# Variants of a nanobody against a nucleotidyltransferase

The target is a nucleotidyltransferase, or possibly one domain of it. The site is a mostly helical surface where acidic side chains lie among hydrophobic ones, and the nanobody meets it with its CDR1 and CDR3 loops. All structures and changes in binding described here are predicted, not measured.

Target sequence: MPKDDLFYVGHMLDKAQETLSLVHEKTRQDYDRDTVLRLALTHLIQVIGEAARRVSPPFRERYPEIPWDAIAGMRNKIVHDYMDVDEDIVWDSVAHELPLLVEELKRIVPSENS

Starting nanobody: EVQLVESGGGLVQPGGSLTLSCAASGFTFRIYDMAWYRQAPGKKRELVAYIDDEGSTKYMDSVKGRFTISRDNAKNSVYLQMNSLRAEDTAVYYCAKIPLIYDDPEDLLMVYWGQGTLVTVSS

Co-folded model of the target and the binder:
């Protein structure tokens, strides 16, 4: 296992947790009315996907419960053309599915470096 | 609350046809991939047909050419047209909502299921 795999998975977890903190106690209406939040969530999803793409195939095979390809490709699901972001997909991914991913990532990344 | 309600199952003779329906509510239907799964007695639940949010479809090999999955986003509904039914098609059929973040629709861990509708193919 390349030593960088845990670094990239840790980065995925850090950015996923940052994303959840940005939407903490926010509603879909809050999201719709906040252009900065909408742009931030789209960017953070892409950063999470980029980190997922850098995790090695052997590591991915060790943790098949993580949807590595789907995470890496989420940008394509969100953007139907270069100007058209699907806000329903962005919101539902972050509000309803990202918390589940965070719990899976926590099982991989140690909570302490001992 | 996510609800998936299947209907249209029943007893049918070999070679017959049935249309299964699934009424969905409690979520933004149009953005989710949807699927039909089935489970025969004593067997694992298996993917039968899959339809993505853009209408592209995939089928298990044994049903290709006989079954057709479709969706109607205006009615929040998914359909499975089953033709040329065989005894091996006997199963409980489940409508399923596929997570937005997934890598394999044959992985059952994160799929949300309806209650199922029984299809029996016998003479």
């Amino acid at each position: 296992m390349p030593k960088d795999d845990l670094f990239y998975v840790g980065h995925m977890l850090d950015k996923a947790q940052e994303t959840l903190s940005l939407v903490h106690e926010k509603t879909r209406q809050d999201y719709d009315r906040d252009t900065v939040l909408r742009l931030a969530l789209t960017h953070l999803i892409q950063v999470i996907g980029e980190a997922a793409r850098r995790v090695s195939p052997p590591f991915r095979e060790r943790y098949p419960e993580i949807p590595w390809d789907a995470i890496a490709g989420m940008r394509n699901k969100i953007v139907h053309d270069y100007m058209d972001v699907d806000e329903d997909i962005v919101w539902d991914s972050v509000a309803h599915e990202l918390p589940l991913l965070v719990e899976e990532l926590k099982r991989i990344v140690p909570s302490e470096n001992s | 609350e996510v609800q998936l309600v299947e209907s249209g199952g029943g007893l049918v003779q070999p070679g017959g046809s049935l249309t299964l329906s699934c009424a969905a509510s409690g979520f933004t239907f149009r953005i989710y991939d949807m699927a039909w799964y089935r489970q025969a007695p004593g067997k694992k639940r298996e993917l039968v047909a899959y339809i993505d949010d853009e209408g592209s479809t995939k089928y298990m090999d044994s049903v290709k050419g006989r079954f057709t999955i479709s969706r109607d986003n205006a009615k929040n509904s998914v359909y499975l047209q089953m033709n040329s039914l065989r005894a091996e098609d006997t199963a409980v059929y489940y409508c399923a909502k596929i997570p937005l973040i997934y890598d394999d629709p044959e992985d059952l861990l994160m799929v949300y299921w309806g209650q199922g509708t029984l299809v029996t193919v016998s003479s």

Numbering runs sequentially along each chain and follows no antibody scheme. In the starting CDR1, T28, R30, I31 and Y32 face the target stretch from D86 to D92. In CDR3, L100 and I101 lie against target P67, M74, D92, S93 and E97, while D103 touches target P67 and M110 touches the target's own L100. Every change is in the nanobody, and each variant is built on and compared with the incumbent, the best design so far.

1. T28R+Y32K puts two basic side chains into CDR1, where T28 rests against target D88 and Y32 hydrogen-bonds to target D92. Predicted affinity decreases sharply, and the nanobody can no longer be placed reliably. Matching an acidic surface with positive charge is apparently not enough, though the loss cannot be assigned to either change alone.

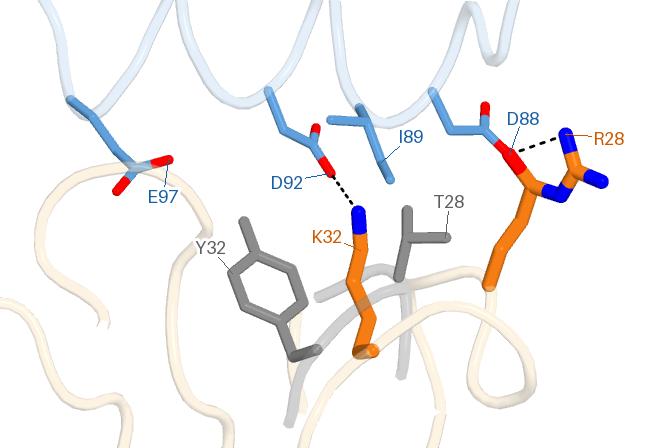
T28R+Y32K near target D88, I89, D92 and E97, with old side chains in gray, new ones in orange and target residues in blue. Here and below, any dashes link polar atoms that lie close in one sampled model; the description keeps to bonds found in a majority of the models.

2. Y102E replaces a CDR3 tyrosine that only grazes target P67 and A70. The variant comes out behind in the prediction, with no dependable binding geometry. Such light contacts explain little, but losing the ring and bringing a carboxylate toward an acidic site may both count against it.

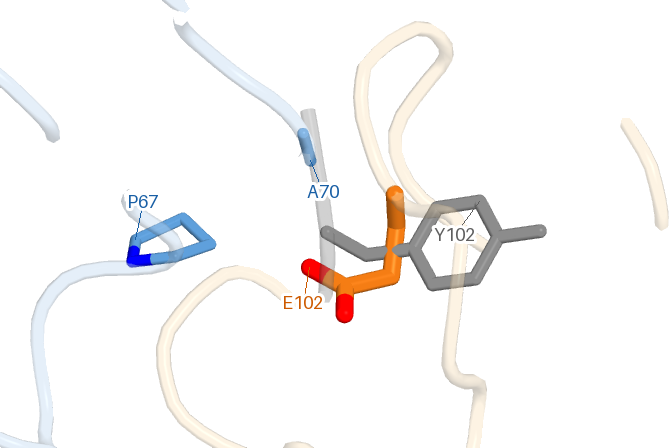
Y102E beside target P67 and A70.

3. L100Y enlarges the CDR3 leucine that lies against target D92, S93 and E97 and hydrogen-bonds to E97 through its backbone. The change is predicted to be very harmful. The complex is too uncertain to read for contacts; my inference is that a long, rigid ring does not fit the leucine's space.

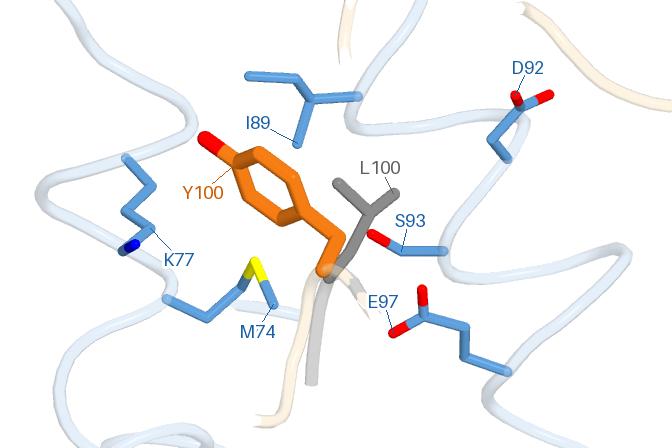
Nanobody L100Y among target M74, K77, I89, D92, S93 and E97.

4. L100K puts a flexible, positive side chain in place of that same leucine, next to target D92, S93 and E97. It is far inferior by the score and yields no trustworthy model of the complex. Despite the nearby acids, the position probably needs a shaped hydrophobic group, and partly burying an amine would be costly.

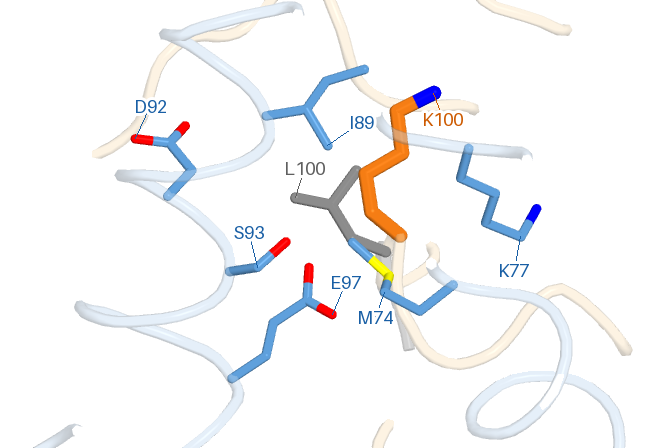
Nanobody L100K with target K77, I89, D92, S93 and E97.

5. I31Y exchanges a branched aliphatic residue for an aromatic one where CDR1 contacts target D88, I89 and D92. This is expected to hurt badly, and the docking becomes uncertain. Isoleucine plausibly fits closely against the helix around target I89, leaving too little room for tyrosine.

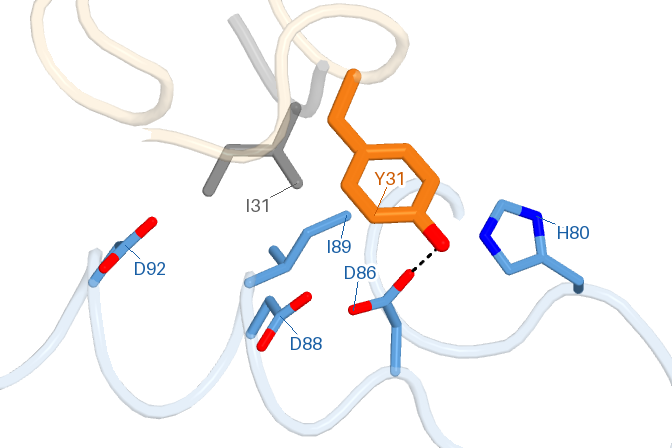
I31Y facing target H80, D86, D88, I89 and D92.

6. I101R+D103M alters two CDR3 residues. I101 touches target P67, M74 and E97, with a backbone hydrogen bond to E97, and D103 leans on target P67. The pair comes out far behind in the prediction, without a reliable bound arrangement. A charged arginine beside the target's proline and methionine is a reasonable suspect, but its effect is not separated from that of D103M.

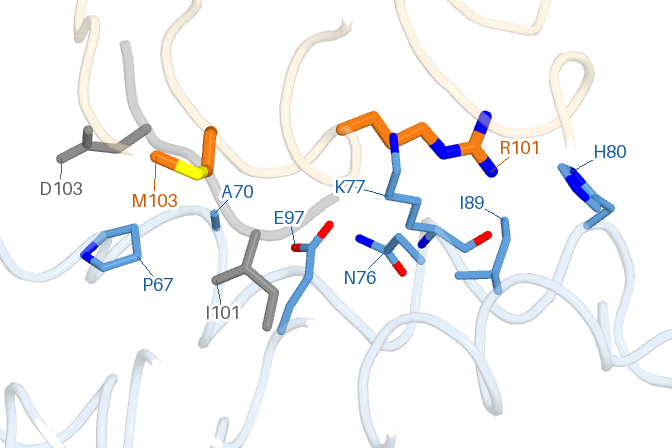
I101R+D103M laid onto the earlier design's pose, near target P67, A70, K77 and E97.

7. K58D reverses a charge in CDR2, at a position with no persistent target contact. Predicted affinity increases greatly, and this variant becomes the incumbent. D58 makes no lasting contact either, but the CDR3 interface shifts. I101 gains target S93, while Y102 settles against target P67 and forms a backbone hydrogen bond to target E97. Nanobody L100 gives up its packing against E97, and D103 leaves P67. The contacts do not explain how position 58 brings this about; an indirect effect on loop conformation is possible.

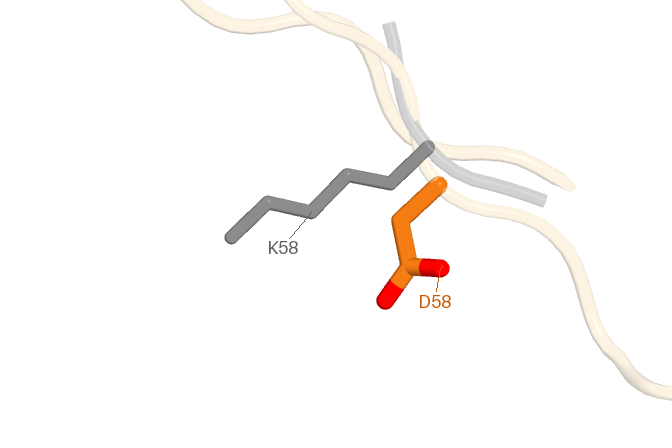
K58D, with no target residue close enough to be drawn.

8. D53S+D107N removes two negative charges from the K58D design. D53 in CDR2 forms a salt bridge with target K77, whereas D107 in CDR3 has no regular partner on the target. The pair is predicted to be helpful, and both changes are carried forward. Neither new residue holds a contact, but K77 now hydrogen-bonds to the backbone of nanobody L100. Releasing the lysine may let it engage CDR3, and a less negative nanobody may suit this acidic site, although neither change is tested alone.

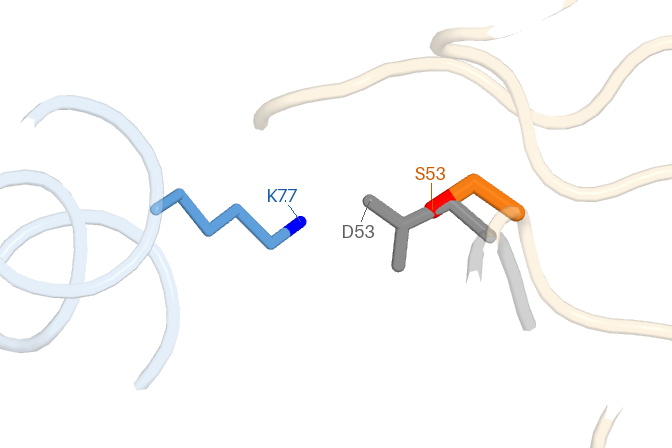
D53S and target K77.

9. P99V replaces the proline just ahead of the main CDR3 contacts, a residue that only brushes target E97. The variant is far inferior by the score, and its position on the target is unresolved. Since proline contributes so little surface, its likely job is to restrict the backbone and present the next residues to the target.

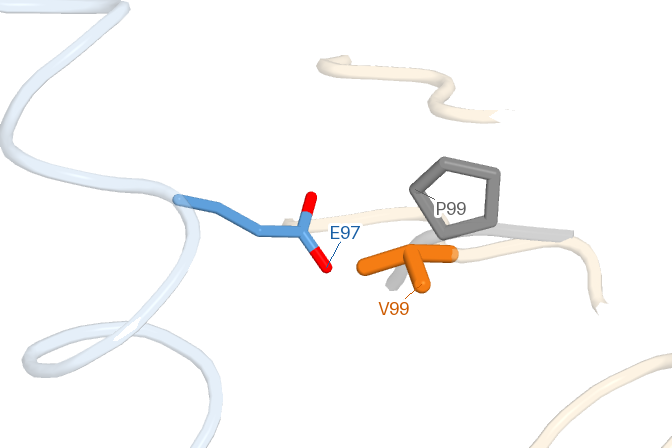
P99V laid onto the earlier design's pose, beside target E97.

10. L100S+M110A shortens two hydrophobic CDR3 side chains. Nanobody L100 now sits against target I89 and D92, its backbone bonded to target K77 and E97, while M110 contacts target L100. Predicted affinity decreases steeply, and no convincing complex emerges. Loss of nonpolar packing is the natural reading, though the share due to M110A is unknown.

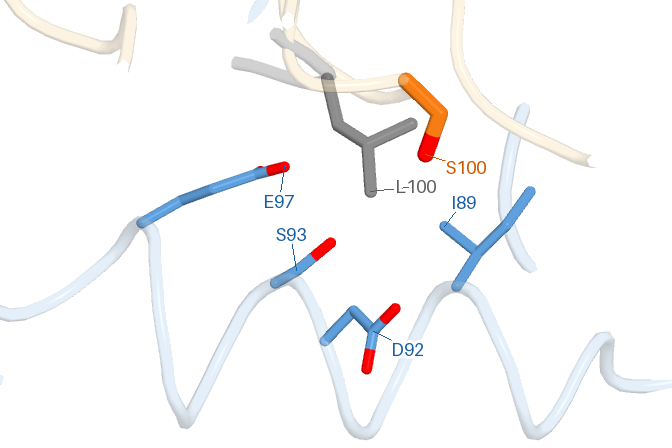
Nanobody L100S with target I89, D92, S93 and E97.

11. Y102D puts a short acid in place of a tyrosine that is by now well engaged. In the incumbent, Y102 lies against target P67, L100, L101 and E104, hydrogen-bonds to E104 and the L101 backbone, and bonds through its own backbone to target E97. The change is expected to hurt severely. D102 merely skims target A70, and I101 loses target S93. New contacts elsewhere, including hydrogen bonds from T28 to target D92 and from N107 to the target E65 backbone, do not compensate. Aspartate presumably cannot cover the hydrophobic patch and is unwelcome among its acidic neighbours.

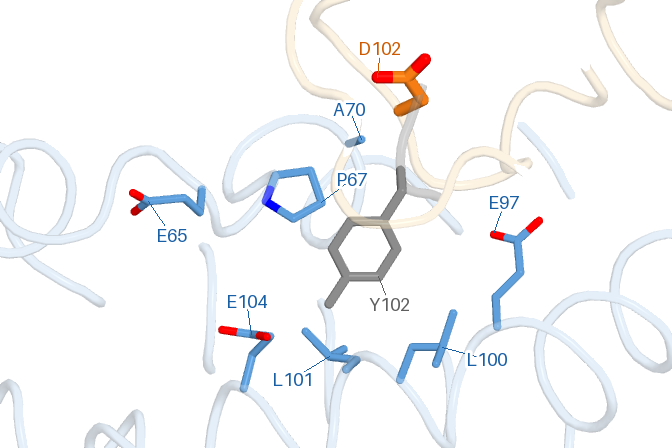
Y102D with target P67, A70, E97, L100, L101 and E104.

12. Y102W offers a larger aromatic ring to the tyrosine's patch of target P67, L100, L101 and E104. It is predicted to be harmless but no real gain, so the incumbent keeps tyrosine. Tryptophan preserves that packing and the backbone bond to target E97. It trades the hydrogen bonds to target L101 and E104 for one to the E97 backbone, while I101 loses touch with target P67. Aromatic coverage thus seems to matter more than tyrosine's particular hydrogen bonds.

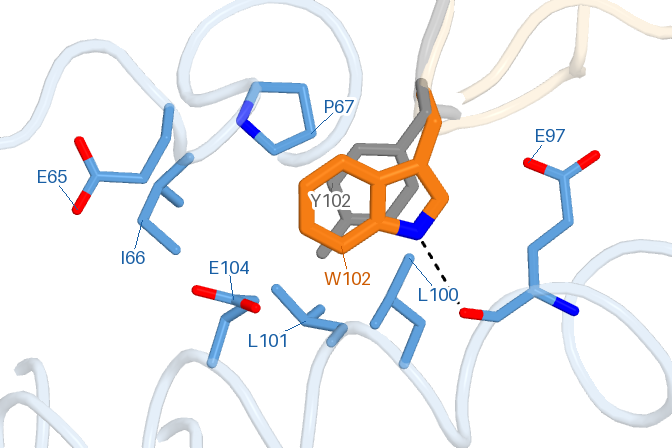
Y102W with target P67, E97, L100, L101 and E104.

13. Y102R substitutes a long cation for the ring that contacts target P67, L100, L101 and E104. This variant falls far behind in the prediction. Arginine forms no salt bridge with E104 and makes only glancing contact with target P67 and A70. Elsewhere, T28 gains hydrogen bonding to target D92, but R30 loses its salt bridge to target D86 and I101 leaves target S93. With both charges faring poorly here, the missing ring is the likely common cause.

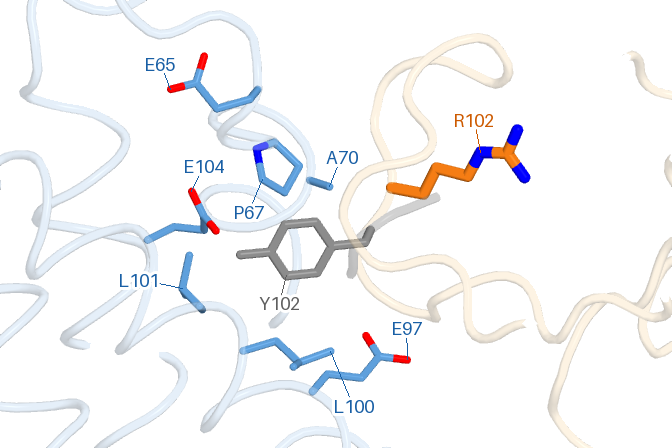
Y102R with target P67, A70, E97, L100, L101 and E104.

14. P99K+I101Y changes both the proline at the edge of target E97 and the isoleucine nestled against target P67, M74, S93 and E97. The combination is predicted to be very harmful, leaving the binding mode undefined. A looser backbone would fit the P99V result, and tyrosine may crowd the isoleucine's space, but the two effects cannot be told apart.

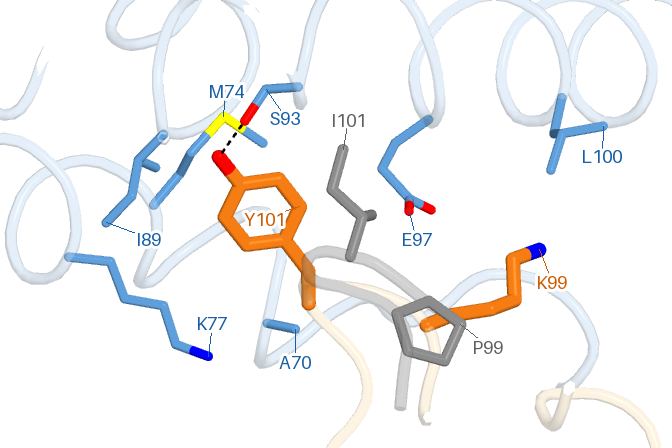
P99K+I101Y near target A70, M74, K77, S93 and E97.

15. I31T+Y32H makes two CDR1 residues smaller and more polar. I31 contacts target D88, I89 and D92, and Y32 both rests on D92 and hydrogen-bonds to it. Predicted affinity decreases by a wide margin. T31 retains only I89, while H32 scarcely reaches D92 and lacks the hydrogen bond. The thinner contact with this helix probably accounts for the loss, with either change or both responsible.

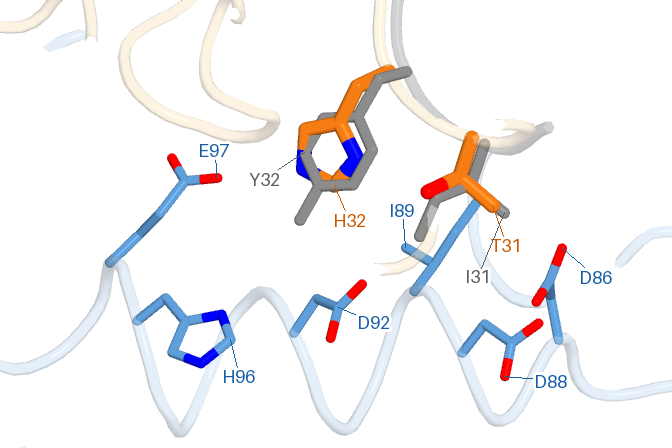
I31T+Y32H opposite target D86, D88, I89 and D92.

16. V111I adds one carbon to a CDR3 residue that has no sustained contact with the target. The variant is superior by the score and becomes the incumbent. I111 also makes no sustained contact, and the interface is otherwise the same, so the contacts offer no explanation. Better packing within the nanobody at the base of the loop is one possibility.

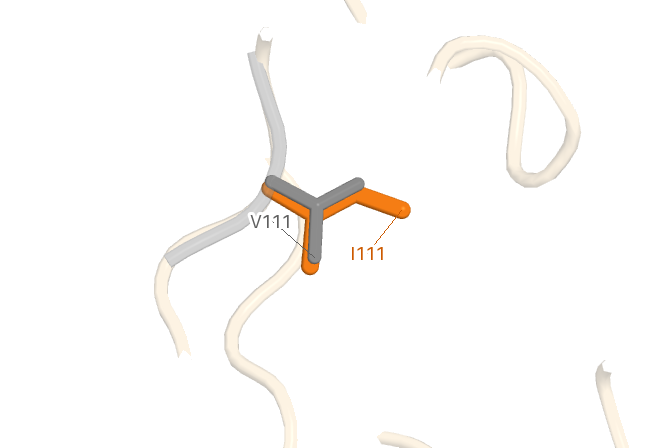
V111I, with no target residue near enough to be shown.

17. Y102I places an aliphatic side chain where the tyrosine spans target P67, L100, L101 and E104. It comes out far behind in the prediction, and no placement on the target is secure. Hydrophobicity alone appears insufficient: a short, beta-branched residue lacks the reach, flat face and hydrogen-bond donor that tyrosine and tryptophan share.

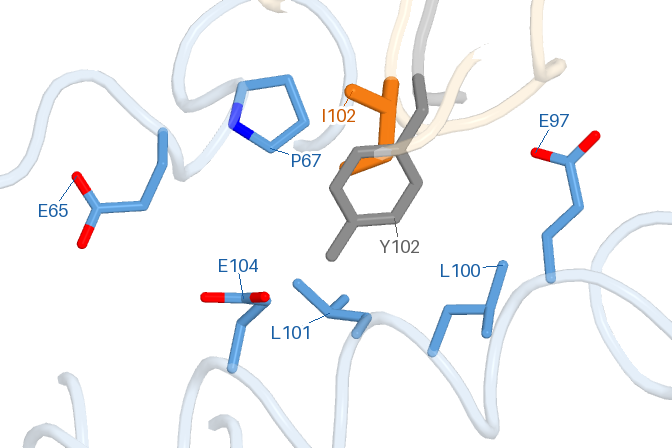
Y102I with target E65, P67, E97, L100, L101 and E104.

18. T28D introduces an acid where the CDR1 threonine touches target D88. The change is expected to hurt and is not kept. D28 still lies against D88, which brings two carboxylates close together, and their repulsion is the likely penalty.

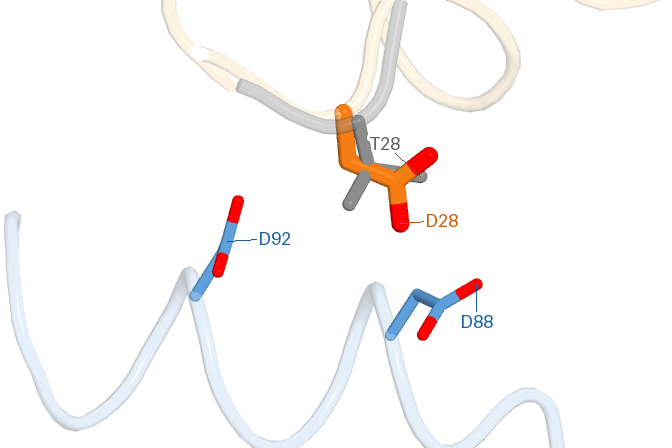
T28D next to target D88 and D92.

19. I101W+Y102D enlarges the isoleucine that contacts target P67, M74, S93 and E97 and replaces the tyrosine covering target P67, L100, L101 and E104. By the score, the pair is far inferior to the incumbent. W101 packs broadly against target I71, M74, S93, E97, L98 and L101 and hydrogen-bonds to S93. However, D102 only grazes target A70, and neither position keeps its backbone bond to E97. Y102D was already very harmful in the prediction on its own, so it may explain the result, and the value of W101 alone remains open.

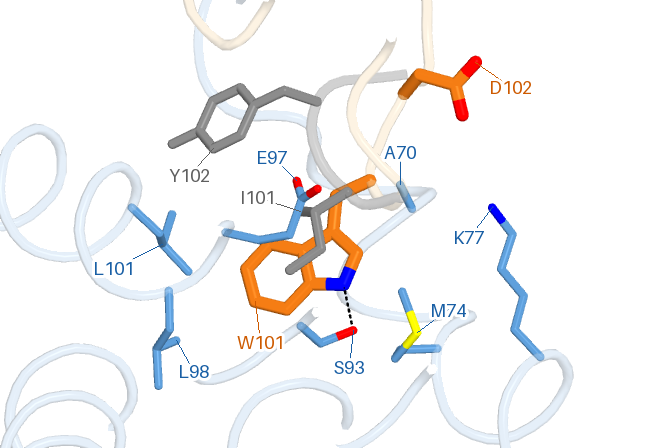
I101W+Y102D among target A70, M74, S93, E97, L98 and L101.

The best design overall is variant 16, which carries D53S+K58D+D107N+V111I. Its predicted affinity is far above that of the start, and its interface is modelled with confidence.

Final nanobody: EVQLVESGGGLVQPGGSLTLSCAASGFTFRIYDMAWYRQAPGKKRELVAYIDSEGSTDYMDSVKGRFTISRDNAKNSVYLQMNSLRAEDTAVYYCAKIPLIYDDPENLLMIYWGQGTLVTVSS

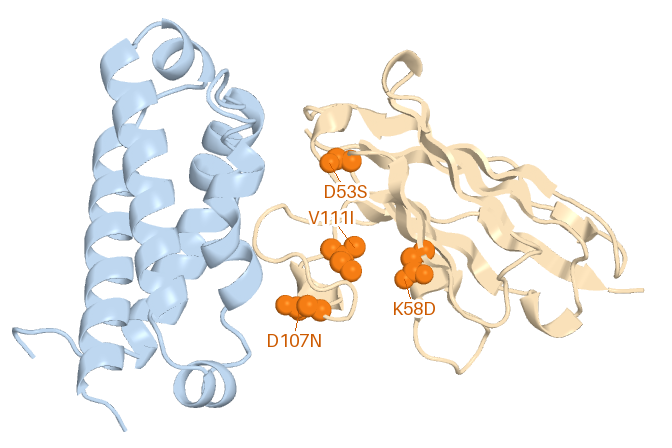
The whole final complex, with the target in pale blue, the nanobody in pale orange and side chains that differ from the start as orange spheres.

The predictions favor a binder that covers this target's hydrophobic patches with closely fitting side chains and meets its charges with well-placed polar groups. In CDR3, that means leucine at 100 against target I89 and D92, isoleucine at 101 against target P67 and M74, and tyrosine or tryptophan at 102 over target P67, L100, L101 and E104. The backbone of this segment bonds to target E97, probably helped by nanobody P99, and M110 adds contact with target L100. In CDR1, the favored arrangement has neutral T28 beside target D88, compact I31 on target I89, and Y32 bonded to target D92. R30 pairs with target D86 and D88, though it is never varied.

The predictions argue against an acid at nanobody position 28, tyrosine at 31 or 100, replacing P99, and charged or aliphatic residues at 102. Every variant that puts a basic residue into the contact surface also falls behind, acidic though the site is. The favored changes, at 53, 58, 107 and 111, all leave side chains with no steady target contact, so the computed preference is to preserve the hydrophobic and aromatic core and adjust the residues around it.